An antibody Fv against a putative methyltransferase from Sandaracinus amylolyticus

The surface that the binder covers is a mixed one: helices offer aromatic and small nonpolar side chains, while arginines and flexible loops lie around them. It belongs to a putative methyltransferase from Sandaracinus amylolyticus, and the sequence used may be one domain of that protein. Structures and outcomes alike are computed, by modelling each complex and scoring its interface; nothing here is measured.

Target sequence: MAKPRARDPEETPPFERVQALVKRIPRGRVATYGQLSRMIDGRLTPVGVGWAIRAASDAIPWQRVVGAKGRISTEREHPGLQREMLESEGVRFDDEGRVDLERHGWEPSVR

The binder is an antibody Fv, a heavy variable domain (H:) paired with a light one (L:). Residues are numbered sequentially along each chain, not by an antibody scheme. A residue with no prefix belongs to the target.

Starting binder: VH: QVKLVQSGAEVKKPGASVKVSCKASGYTFTSYNMAWVRQAPGQGLEWIGEIAPRYGFTNYAQKFQGRATMTADTSTSTVYMELSSLRSEDTAVYYCARVDFALAVFDVWGQGTTVTVSS VL: DIQMTQSPSSLSASVGDRVTITCQASQDDDTVLNWYQQKPGKAPKLLIYYTYKLHSGVPSRFSGSGSGTDYTFTISSLQPEDIATYYCQQVSIFSSTFGGGTKVEIK

In silico complex, binder last:
């Protein structure tokens, strides 16, 4: 899988590429931060993906991005909000409060 | 050369506030985040929080939420960290560190600022 | 709120010995794990990032490995200049946590 690469001080992070991918996640589906990192060949770590999403949160479906194993990642800042938004899209949560990634995981087409 | 220069040592009484500065040079200030980490005498490193100067976004450790406030001034390439309601256990060396958020590393550190809280 | 358990808290070894330090995270998340060296009176210095990658200028006797919740830092042949305290660091989307540190001394 893609590895994060050393950052050239003059190179800007590929935030726009992550943001474009997030816009493609369908309603009722989710992607993980790690999945998005791999889709851009590790140009950002999963942590860097999180910063890219936060930078455009008012313009992209940020609620469709979750942590490893379906963990809700925004509870500290917005208790219950991400889950509420995802449930309104038909997403199911298990008894531990995680999204079922087998059911709701985004599988983008390869073209 | 990338460099972070912090403000000088502070002595404070319990209940006061302290504001430490960290001036960056040698790189594009808004292309990196800045973290604050403290170290009490004889103790380990403790992350306080992080700010993204480009956007003004912040993250704080739960322990410091409500007491620590970070700001950035892009015109002077300076980050500030203010800690309020000081106690003796806040006595520590306070470091700023540049964060390469693409790699999630703290790659350049300031020299540290000693804050002493005593009655 | 991820906890990092670093072991041991201190150790003594002879020049040339292999030294191993471990860190365990309280949960496996989309995180990055780094290692820092700190000498007395100095700021920490990045040694290893993303579990195993050496930062520029770091000698090859330093290495890292691990996955999930369990991570290992190794000095293959301890040198006198390696006397320091070593810290692991987990970085997550919204926070970071350092391990408690390991003080390494020469016998």
């Amino acid at each position: 899988m893609a590895k994060p690469r050393a950052r050239d001080p003059e190179e800007t992070p590929p935030f726009e590429r992550v943001q474009a991918l997030v816009k493609r996640i369908p309603r009722g589906r989710v992607a993980t931060y790690g999945q998005l990192s791999r889709m851009i060949d590790g140009r950002l770590t999963p942590v860097g993906v999180g910063w890219a999403i936060r930078a455009a949160s008012d313009a992209i479906p940020w609620q469709r991005v979750v942590g490893a194993k379906g963990r809700i990642s925004t509870e500290r800042e917005h208790p219950g909000l991400q889950r509420e938004m995802l449930e309104s899209e038909g997403v199911r949560f298990d008894d531990e409060g995680r999204v079922d990634l087998e059911r709701h995981g985004w599988e983008p087409s390869v073209r | 050369q990338v460099k972070l220069v912090q403000s000088g040592a502070e002595v404070k009484k319990p209940g006061a506030s302290v504001k430490v500065s960290c001036k960056a040079s040698g790189y594009t200030f808004t292309s990196y985040n800045m973290a604050w980490v403290r170290q009490a005498p004889g103790q380990g490193l403790e992350w306080i929080g992080e700010i993204a100067p480009r956007y003004g976004f912040t993250n704080y450790a739960q322990k410091f939420q409500g007491r620590a406030t970070m700001t950035a001034d892009t015109s002077t390439s300076t980050v500030y960290m203010e800690l309020s309601s000081l106690r003796s256990e806040d006595t520590a060396v306070y470091y700023c560190a540049r964060v390469d958020f693409a790699l999630a590393v703290f790659d350049v550190w300031g020299q540290g600022t000693t804050v002493t809280v005593s009655s | 709120d991820i906890q990092m358990t670093q072991s041991p808290s201190s150790l003594s070894a002879s020049v040339g010995d292999r030294v191993t330090i471990t860190c365990q995270a309280s949960q496996d998340d989309d995180t990055v794990l780094n290692w820092y060296q700190q000498k007395p009176g100095k700021a920490p210095k990045l040694l290893i990032y993303y579990t195993y990658k050496l930062h520029s200028g770091v000698p090859s006797r330093f290495s890292g490995s691990g996955s999930g919740t369990d991570y290992t830092f190794t000095i293959s042949s301890l040198q006198p200049e390696d006397i320091a305290t070593y810290y692991c660091q987990q970085v997550s989307i919204f926070s970071s946590t350092f391990g408690g540190g390991t003080k390494v001394e020469i016998k």

In the starting model, H:Phe57 lies against target Trp51, Arg54 and Ala55, with H:Tyr55 beside it on Phe15 and Ala55. H:Phe101, in the third heavy loop, meets target Pro13 and Phe15, and H:Asp100 forms a salt bridge with Arg7. On the light chain, L:Asp29 pairs with target Arg71, L:Asp30 reaches Tyr33, Pro46 and Ala68, L:Ile93 rests on Tyr33, and L:Phe94 covers Ser73 and Thr74. Each trial changes the running best, which at first is this starting design.

Trial 1. Suppose L:Gln27→Leu and L:Ile93→Phe were introduced into the binder together. What would happen to its binding?

Result: Probably little change at all, so the running best stays. In the first light loop, L:Gln27 only grazes target Arg71, and L:Leu27 packs against it. In the third, L:Ile93 sits on target Tyr33, while L:Phe93 turns to Gly50, Trp51 and Arg54. Hydrogen bonds from H:Asn59 to Arg54 and from the backbone of H:Tyr60 to Arg76 disappear. Perhaps the new nonpolar contact and the lost polar ones offset each other.

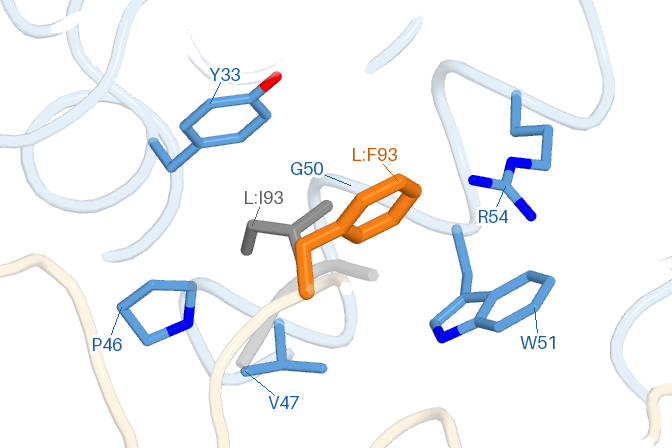
Close-up of L:Ile93→Phe, with the old side chain gray, the new one orange and target residues Tyr33, Pro46, Val47, Gly50, Trp51 and Arg54 blue. These views use one predicted model apiece and draw its polar contacts as dashes; the text goes by what most predictions agree on, which may be fewer bonds.

Trial 2. Could you be kind and say whether after H:Asn33→Ser the binder attaches to the target better than before?

Result: No, about as before, by prediction, and the substitution is not kept. H:Asn33, in the first heavy loop, has only a marginal contact with target Trp51, and the smaller H:Ser33 has none that lasts. A side chain that contributes little can probably be trimmed at little cost.

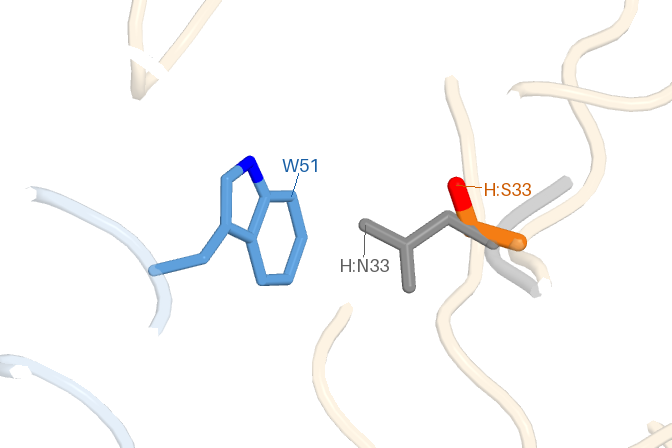
Close-up of H:Asn33→Ser, with target residue Trp51.

Trial 3. Could you give me your best estimate of whether L:Ile93→Leu strengthens, weakens or preserves binding to the target?

Result: Preserves it, by this estimate, and the running best is unchanged. Both side chains pack against target Tyr33 from the third light loop. Leucine and isoleucine are equal in size and both nonpolar, which likely explains why the exchange goes almost unnoticed.

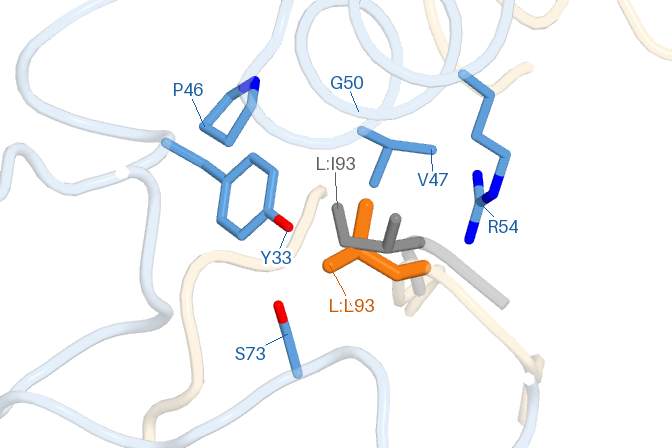
Close-up of L:Ile93→Leu, with target residues Tyr33, Pro46, Val47, Gly50, Arg54 and Ser73.

Trial 4. Suppose H:Phe101→Arg were introduced into the binder. What would happen to its binding?

Result: It would likely improve, and this design becomes the running best. H:Phe101, in the third heavy loop, packs on target Pro13 and Phe15 and shares a backbone hydrogen bond with Gly48. H:Arg101 keeps Phe15, gives up the other two and takes up Trp51. The binder also shifts on the target, and L:Val32 gains Val47. A long, positively charged side chain can lie well against aromatic rings, which may be part of the gain, though the shift makes this uncertain.

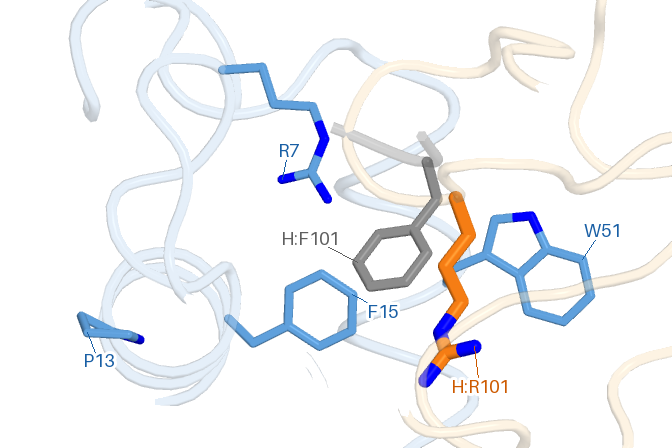
Close-up of H:Phe101→Arg, with target residues Arg7, Pro13, Phe15 and Trp51.

Trial 5. Could you be kind and say whether after H:Arg101→Lys and L:Ser95→Pro, made together, the binder attaches to the target better than before?

Result: No, it attaches less well, by prediction, and H:Arg101 stays. H:Lys101 still touches target Phe15 and Trp51, as arginine does. L:Ser95, in the third light loop, only skims Arg76, and L:Pro95 has no lasting contact. The pose moves: H:Glu50 gains Trp51, but H:Phe57 leaves that residue and L:Asp1 loses its salt bridge with Arg76. That lost charge pairing may contribute, but the trial cannot say which substitution is responsible.

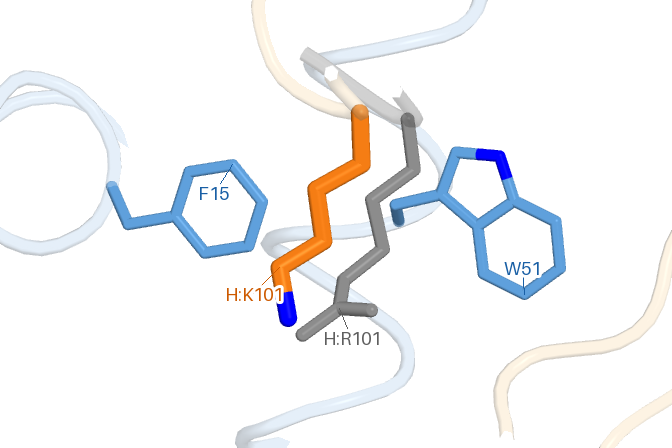
Close-up of H:Arg101→Lys, with target residues Phe15 and Trp51.

Trial 6. Could you give me your best estimate of whether H:Asp100→Glu with L:Ile93→Leu strengthens, weakens or preserves binding to the target?

Result: Preserves it, by this estimate, and neither substitution is carried forward. In the running best, H:Asp100 no longer has a lasting target contact, and H:Glu100 finds none either. L:Leu93 holds target Tyr33 but not Gly50, which L:Ile93 also touches. Both exchanges keep the charge or nonpolar character of the original, which probably accounts for the small effect.

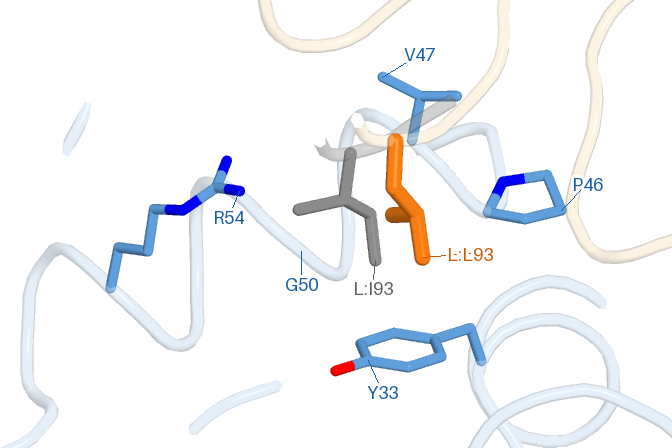
Close-up of L:Ile93→Leu, with target residues Tyr33, Pro46, Val47, Gly50 and Arg54.

Trial 7. Suppose L:Asp30→Arg and L:Ser95→Tyr were introduced together. What would happen to binding?

Result: It would probably weaken, so the running best stands. L:Asp30, in the first light loop, packs on target Tyr33, Pro46 and Ala68, and its side chain hydrogen-bonds to the backbone of Ala68. L:Arg30 keeps none of this, and L:Tyr95 finds no steady partner. L:Ile93 also leaves Tyr33, and L:Phe94 swaps Ser73 and Thr74 for Arg76. A positive charge is plausibly unwelcome near target Lys69 and Arg71, though the two substitutions are not separated.

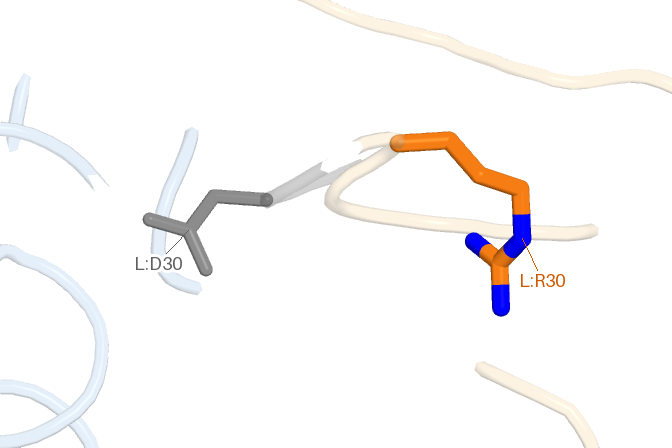
Close-up of L:Asp30→Arg, with the old binder laid onto the new pose and no target residue close enough to be drawn.

Trial 8. Could you be kind and say whether after H:Tyr27→Phe the binder attaches to the target better than before?

Result: No, about as before, by prediction, and H:Tyr27 remains. This residue, in the first heavy loop, has no lasting target contact in either form. Removing one hydroxyl group from a side chain that the interface does not use would be expected to matter little.

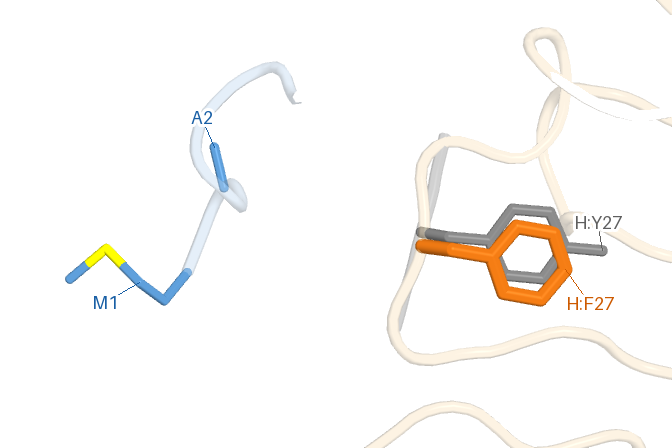
Close-up of H:Tyr27→Phe, with target residues Met1 and Ala2.

Trial 9. Could you give me your best estimate of whether H:Arg101→Gly with L:Thr31→Val strengthens, weakens or preserves binding to the target?

Result: Weakens, by this estimate, and the running best is retained. H:Arg101 covers target Phe15 and Trp51; H:Gly101, with no side chain, merely brushes Thr45 and Gly48. In the first light loop, L:Thr31 has a faint contact with Val47 that L:Val31 loses. The pose shifts, and H:Glu50 picks up Trp51. Losing the whole arginine side chain is the likelier cause, but the pairing leaves room for doubt.

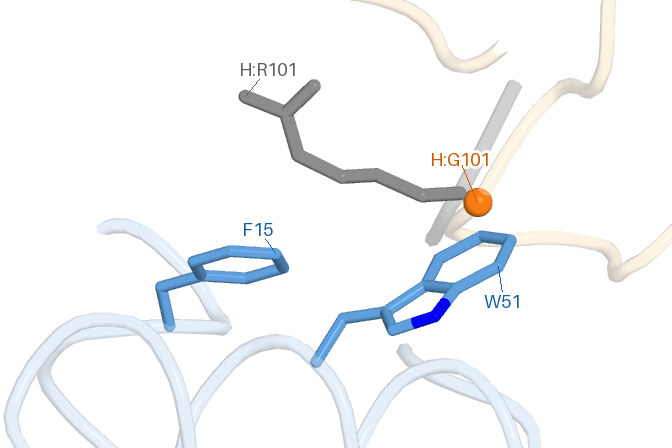
Close-up of H:Arg101→Gly, with target residues Phe15 and Trp51.

Trial 10. Suppose H:Asp100→Tyr and L:Val91→Met were introduced into the binder together. What would happen to its binding?

Result: It would probably weaken, and neither is kept. H:Asp100 has no steady contact, whereas H:Tyr100 packs against target Glu11 and hydrogen-bonds to it. L:Met91, in the third light loop, grazes Val47 just as L:Val91 does. The pose moves, H:Tyr55 gains Trp51, L:Asp1 loses its salt bridge with Arg76, and L:Asp30 leaves Pro46. The new contact with Glu11 apparently does not repay what the shift costs elsewhere.

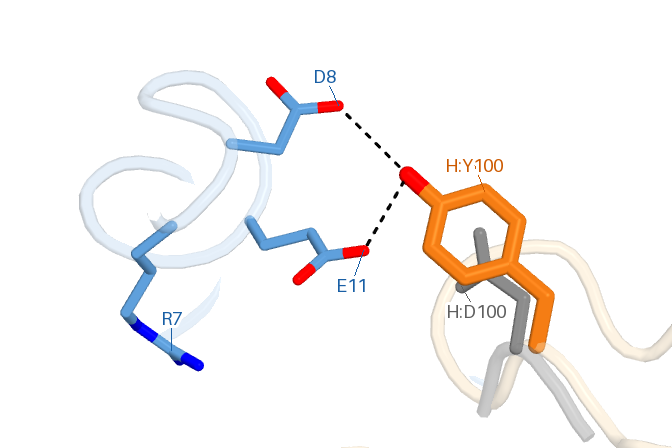
Close-up of H:Asp100→Tyr, with target residues Arg7, Asp8 and Glu11.

Trial 11. Could you be kind and say whether after L:Asp29→Thr and L:Leu33→Phe, made together, the binder attaches to the target better than before?

Result: Yes, it attaches better, by prediction, and both substitutions enter the running best. L:Asp29, in the first light loop, has a salt bridge with target Arg71; L:Thr29 only packs against that arginine. Position L:33, in the same loop, touches no target residue before or after. Elsewhere, H:Val99, H:Ala104 and L:Val91 all gain Trp51, while H:Ala52 leaves it, L:Asp30 leaves Pro46 and L:Phe94 leaves Ser73. Fuller nonpolar cover of Trp51 may outweigh the lost salt bridge, but credit cannot be divided between the two substitutions.

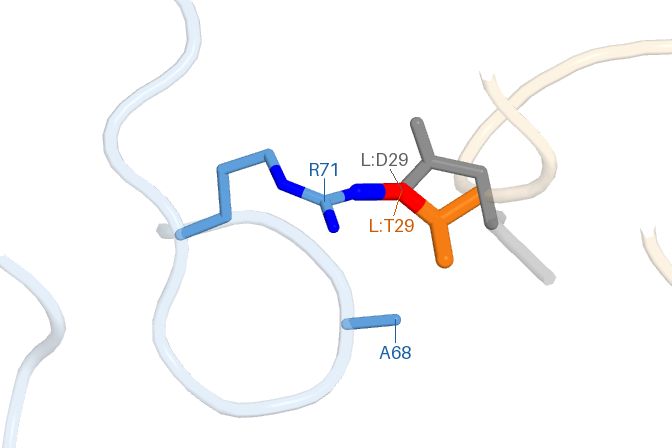
Close-up of L:Asp29→Thr, with target residues Ala68 and Arg71.

Trial 12. Could you give me your best estimate of whether L:Thr31→Val with L:Ile93→Glu strengthens, weakens or preserves binding to the target?

Result: Weakens, by this estimate, and by a wide margin, so both are dropped. L:Ile93 now packs on target Tyr33, Gly50 and Trp51, with a backbone hydrogen bond to Trp51. L:Glu93 exchanges all of that for packing and a salt bridge with Arg54. L:Val31 loses a faint contact with Val47. The pose shifts, H:Val99 and H:Ala104 leave Trp51, and H:Arg101 leaves Phe15. A charged side chain probably suits this largely nonpolar spot poorly, even with an arginine in reach.

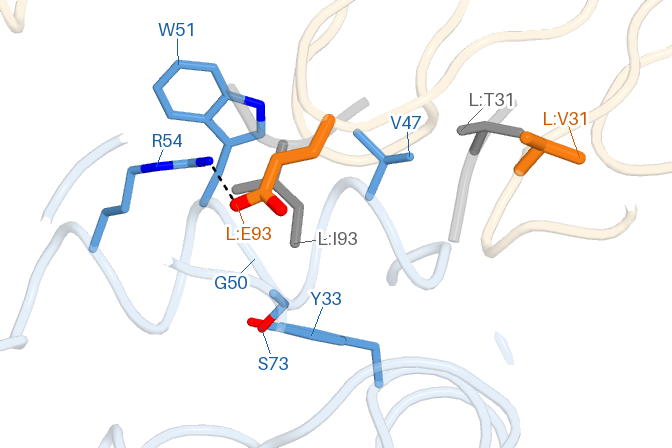
Close-up of L:Ile93→Glu and L:Thr31→Val, with target residues Tyr33, Val47, Gly50, Trp51, Arg54 and Ser73.

Trial 13. Suppose H:Phe57→Val were introduced into the binder. What would happen to its binding?

Result: It would probably weaken, and greatly, so H:Phe57 stays. From the second heavy loop, H:Phe57 packs on target Arg54 and Ala55; H:Val57 scarcely meets Arg54. Valine is smaller and lacks an aromatic ring, so it likely leaves this area poorly covered. With a single substitution, the predicted loss belongs to this position.

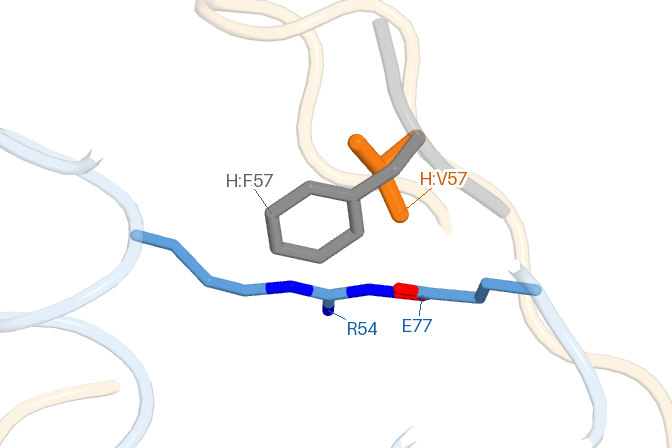
Close-up of H:Phe57→Val, with the old binder laid onto the new pose and target residues Arg54 and Glu77.

Trial 14. Could you be kind and say whether after H:Asn33→Leu and L:Phe94→Tyr, made together, the binder attaches to the target better than before?

Result: Yes, it attaches better, by prediction, and the pair joins the running best. H:Asn33 has a slight contact with target Trp51, which H:Leu33 turns into real packing. In the third light loop, L:Phe94 lies on Arg54, Thr74 and Glu77; L:Tyr94 keeps these, adds Arg76 and hydrogen-bonds to Glu77. H:Ala102 also gains Leu44. More nonpolar contact on one side and a new polar one on the other both look favorable, but the trial does not show how much each contributes.

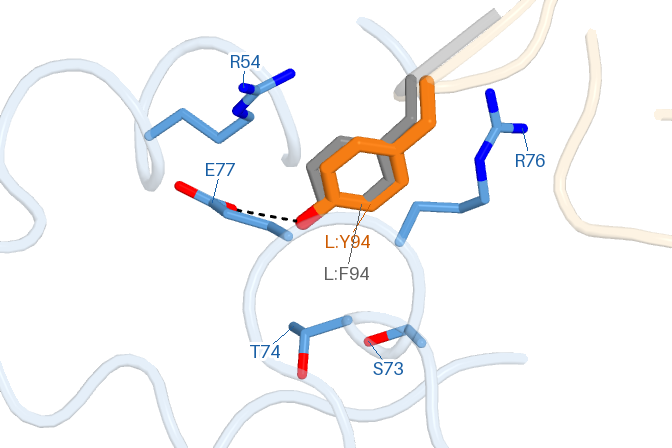
Close-up of L:Phe94→Tyr, with target residues Arg54, Ser73, Thr74, Arg76 and Glu77.

Trial 15. Could you give me your best estimate of whether H:Phe57→Val with L:Lys53→Arg strengthens, weakens or preserves binding to the target?

Result: Weakens, by this estimate, and again by a wide margin; the running best holds. H:Phe57 here covers target Trp51 and Arg54, and H:Val57 has no steady contact. L:Arg53, in the second light loop, just reaches Gly42, where L:Lys53 touches nothing. H:Tyr55 loses Phe15 and Ala55, H:Asn59 loses its hydrogen bond to Arg54, and L:Tyr50 gains Pro46. The missing aromatic ring is the likeliest cause, since the same exchange was predicted to be very costly by itself.

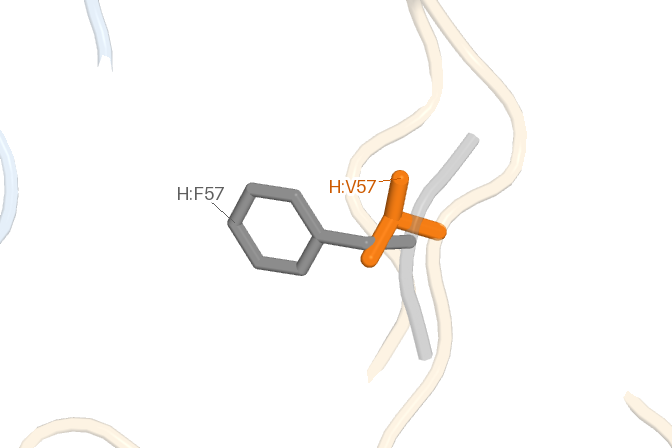
Close-up of H:Phe57→Val, with the old binder laid onto the new pose and no target residue close enough to be drawn.

Trial 16. Suppose H:Leu103→Asn and L:Ile93→Val were introduced together. What would happen to binding?

Result: It would probably weaken, and neither is adopted. H:Leu103, in the third heavy loop, has a marginal contact with target Thr45, and so does H:Asn103. L:Val93 keeps Gly50 and the backbone hydrogen bond to Trp51, adds packing on Val47, Trp51 and Arg54, but loses Tyr33. L:Phe93 also left Tyr33 without a clear penalty, so that loss alone is not a sufficient reason. The contacts do not explain this result.

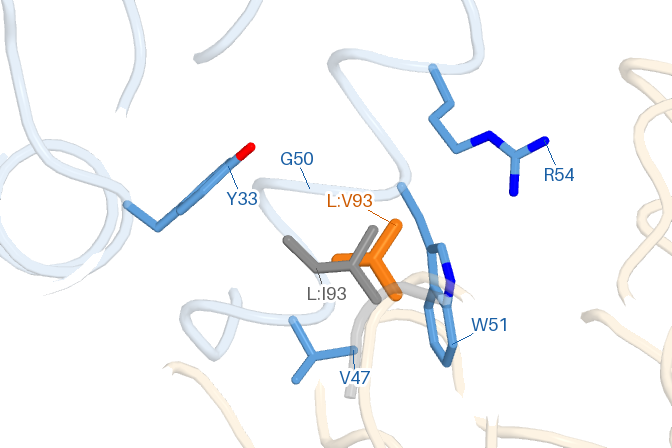
Close-up of L:Ile93→Val, with target residues Tyr33, Val47, Gly50, Trp51 and Arg54.

Trial 17. Could you be kind and say whether after L:Asp28→Asn and L:Tyr49→Gly, made together, the binder attaches to the target better than before?

Result: No, about as before, by prediction, and the running best is unchanged. In the first light loop, position L:28 only skims target Arg71 in both forms. L:Tyr49, in the framework, has no lasting target contact, and neither does L:Gly49. H:Phe57 gains Ala55. Side chains so little used by the interface can probably change without much effect.

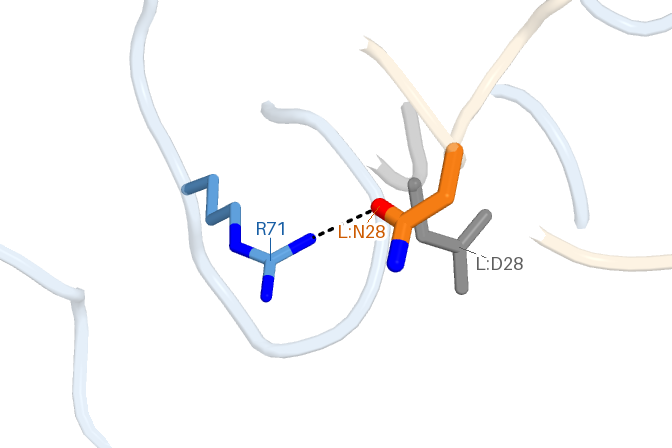
Close-up of L:Asp28→Asn, with target residue Arg71.

The overall best is therefore the design carrying H:Phe101→Arg, L:Asp29→Thr, L:Leu33→Phe, H:Asn33→Leu and L:Phe94→Tyr. It is predicted to bind far better than the starting design, and its interface is modelled with confidence.

Final binder: VH: QVKLVQSGAEVKKPGASVKVSCKASGYTFTSYLMAWVRQAPGQGLEWIGEIAPRYGFTNYAQKFQGRATMTADTSTSTVYMELSSLRSEDTAVYYCARVDRALAVFDVWGQGTTVTVSS VL: DIQMTQSPSSLSASVGDRVTITCQASQDTDTVFNWYQQKPGKAPKLLIYYTYKLHSGVPSRFSGSGSGTDYTFTISSLQPEDIATYYCQQVSIYSSTFGGGTKVEIK

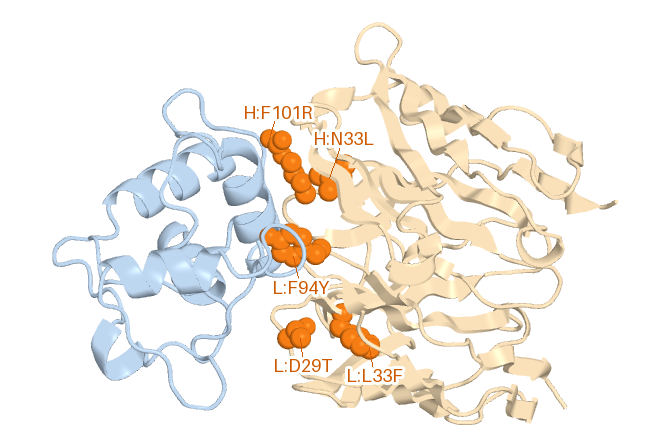
The whole final complex, with the target pale blue, the binder pale orange and the side chains that differ from the start shown as orange spheres.

What does this target want from a binder? Above all, the predictions favor good cover of Trp51 and its neighbors. H:Phe57 is the clearest case: it needs a large aromatic side chain, and valine is predicted to be very costly whether alone or in company. H:Leu33, H:Val99, H:Ala104 and L:Val91 add nonpolar contact on Trp51, although leucine at H:33 was tried only alongside L:Tyr94.

At H:101, arginine is favored over phenylalanine, and it meets Phe15. Lysine and glycine both came out worse, but each arrived with a second substitution. At L:93, the predictions favor a nonpolar side chain: isoleucine and leucine serve about equally, while the trial with glutamate fared far worse and the one with valine worse, both in pairs.

Around the rim, polar groups have their place. L:Tyr94 combines packing with a hydrogen bond to Glu77. L:Asp30 bonds to the backbone of Ala68 and forms a salt bridge with Arg71, so an acidic residue looks sensible there and arginine a risk. L:Asp1 also pairs with Arg76. Yet not every salt bridge is essential: L:Thr29 replaced one in a trial that improved, together with L:Phe33.

What is best avoided, then, is shrinking H:Phe57, placing a negative charge at L:93, or counting on one new polar contact to make up for a disturbed pose. H:Tyr27 tolerates a conservative change, and little seems to hinge on L:Asp28 or L:Tyr49. All of this is what the predictions favor, and whether any of these designs really binds remains unknown.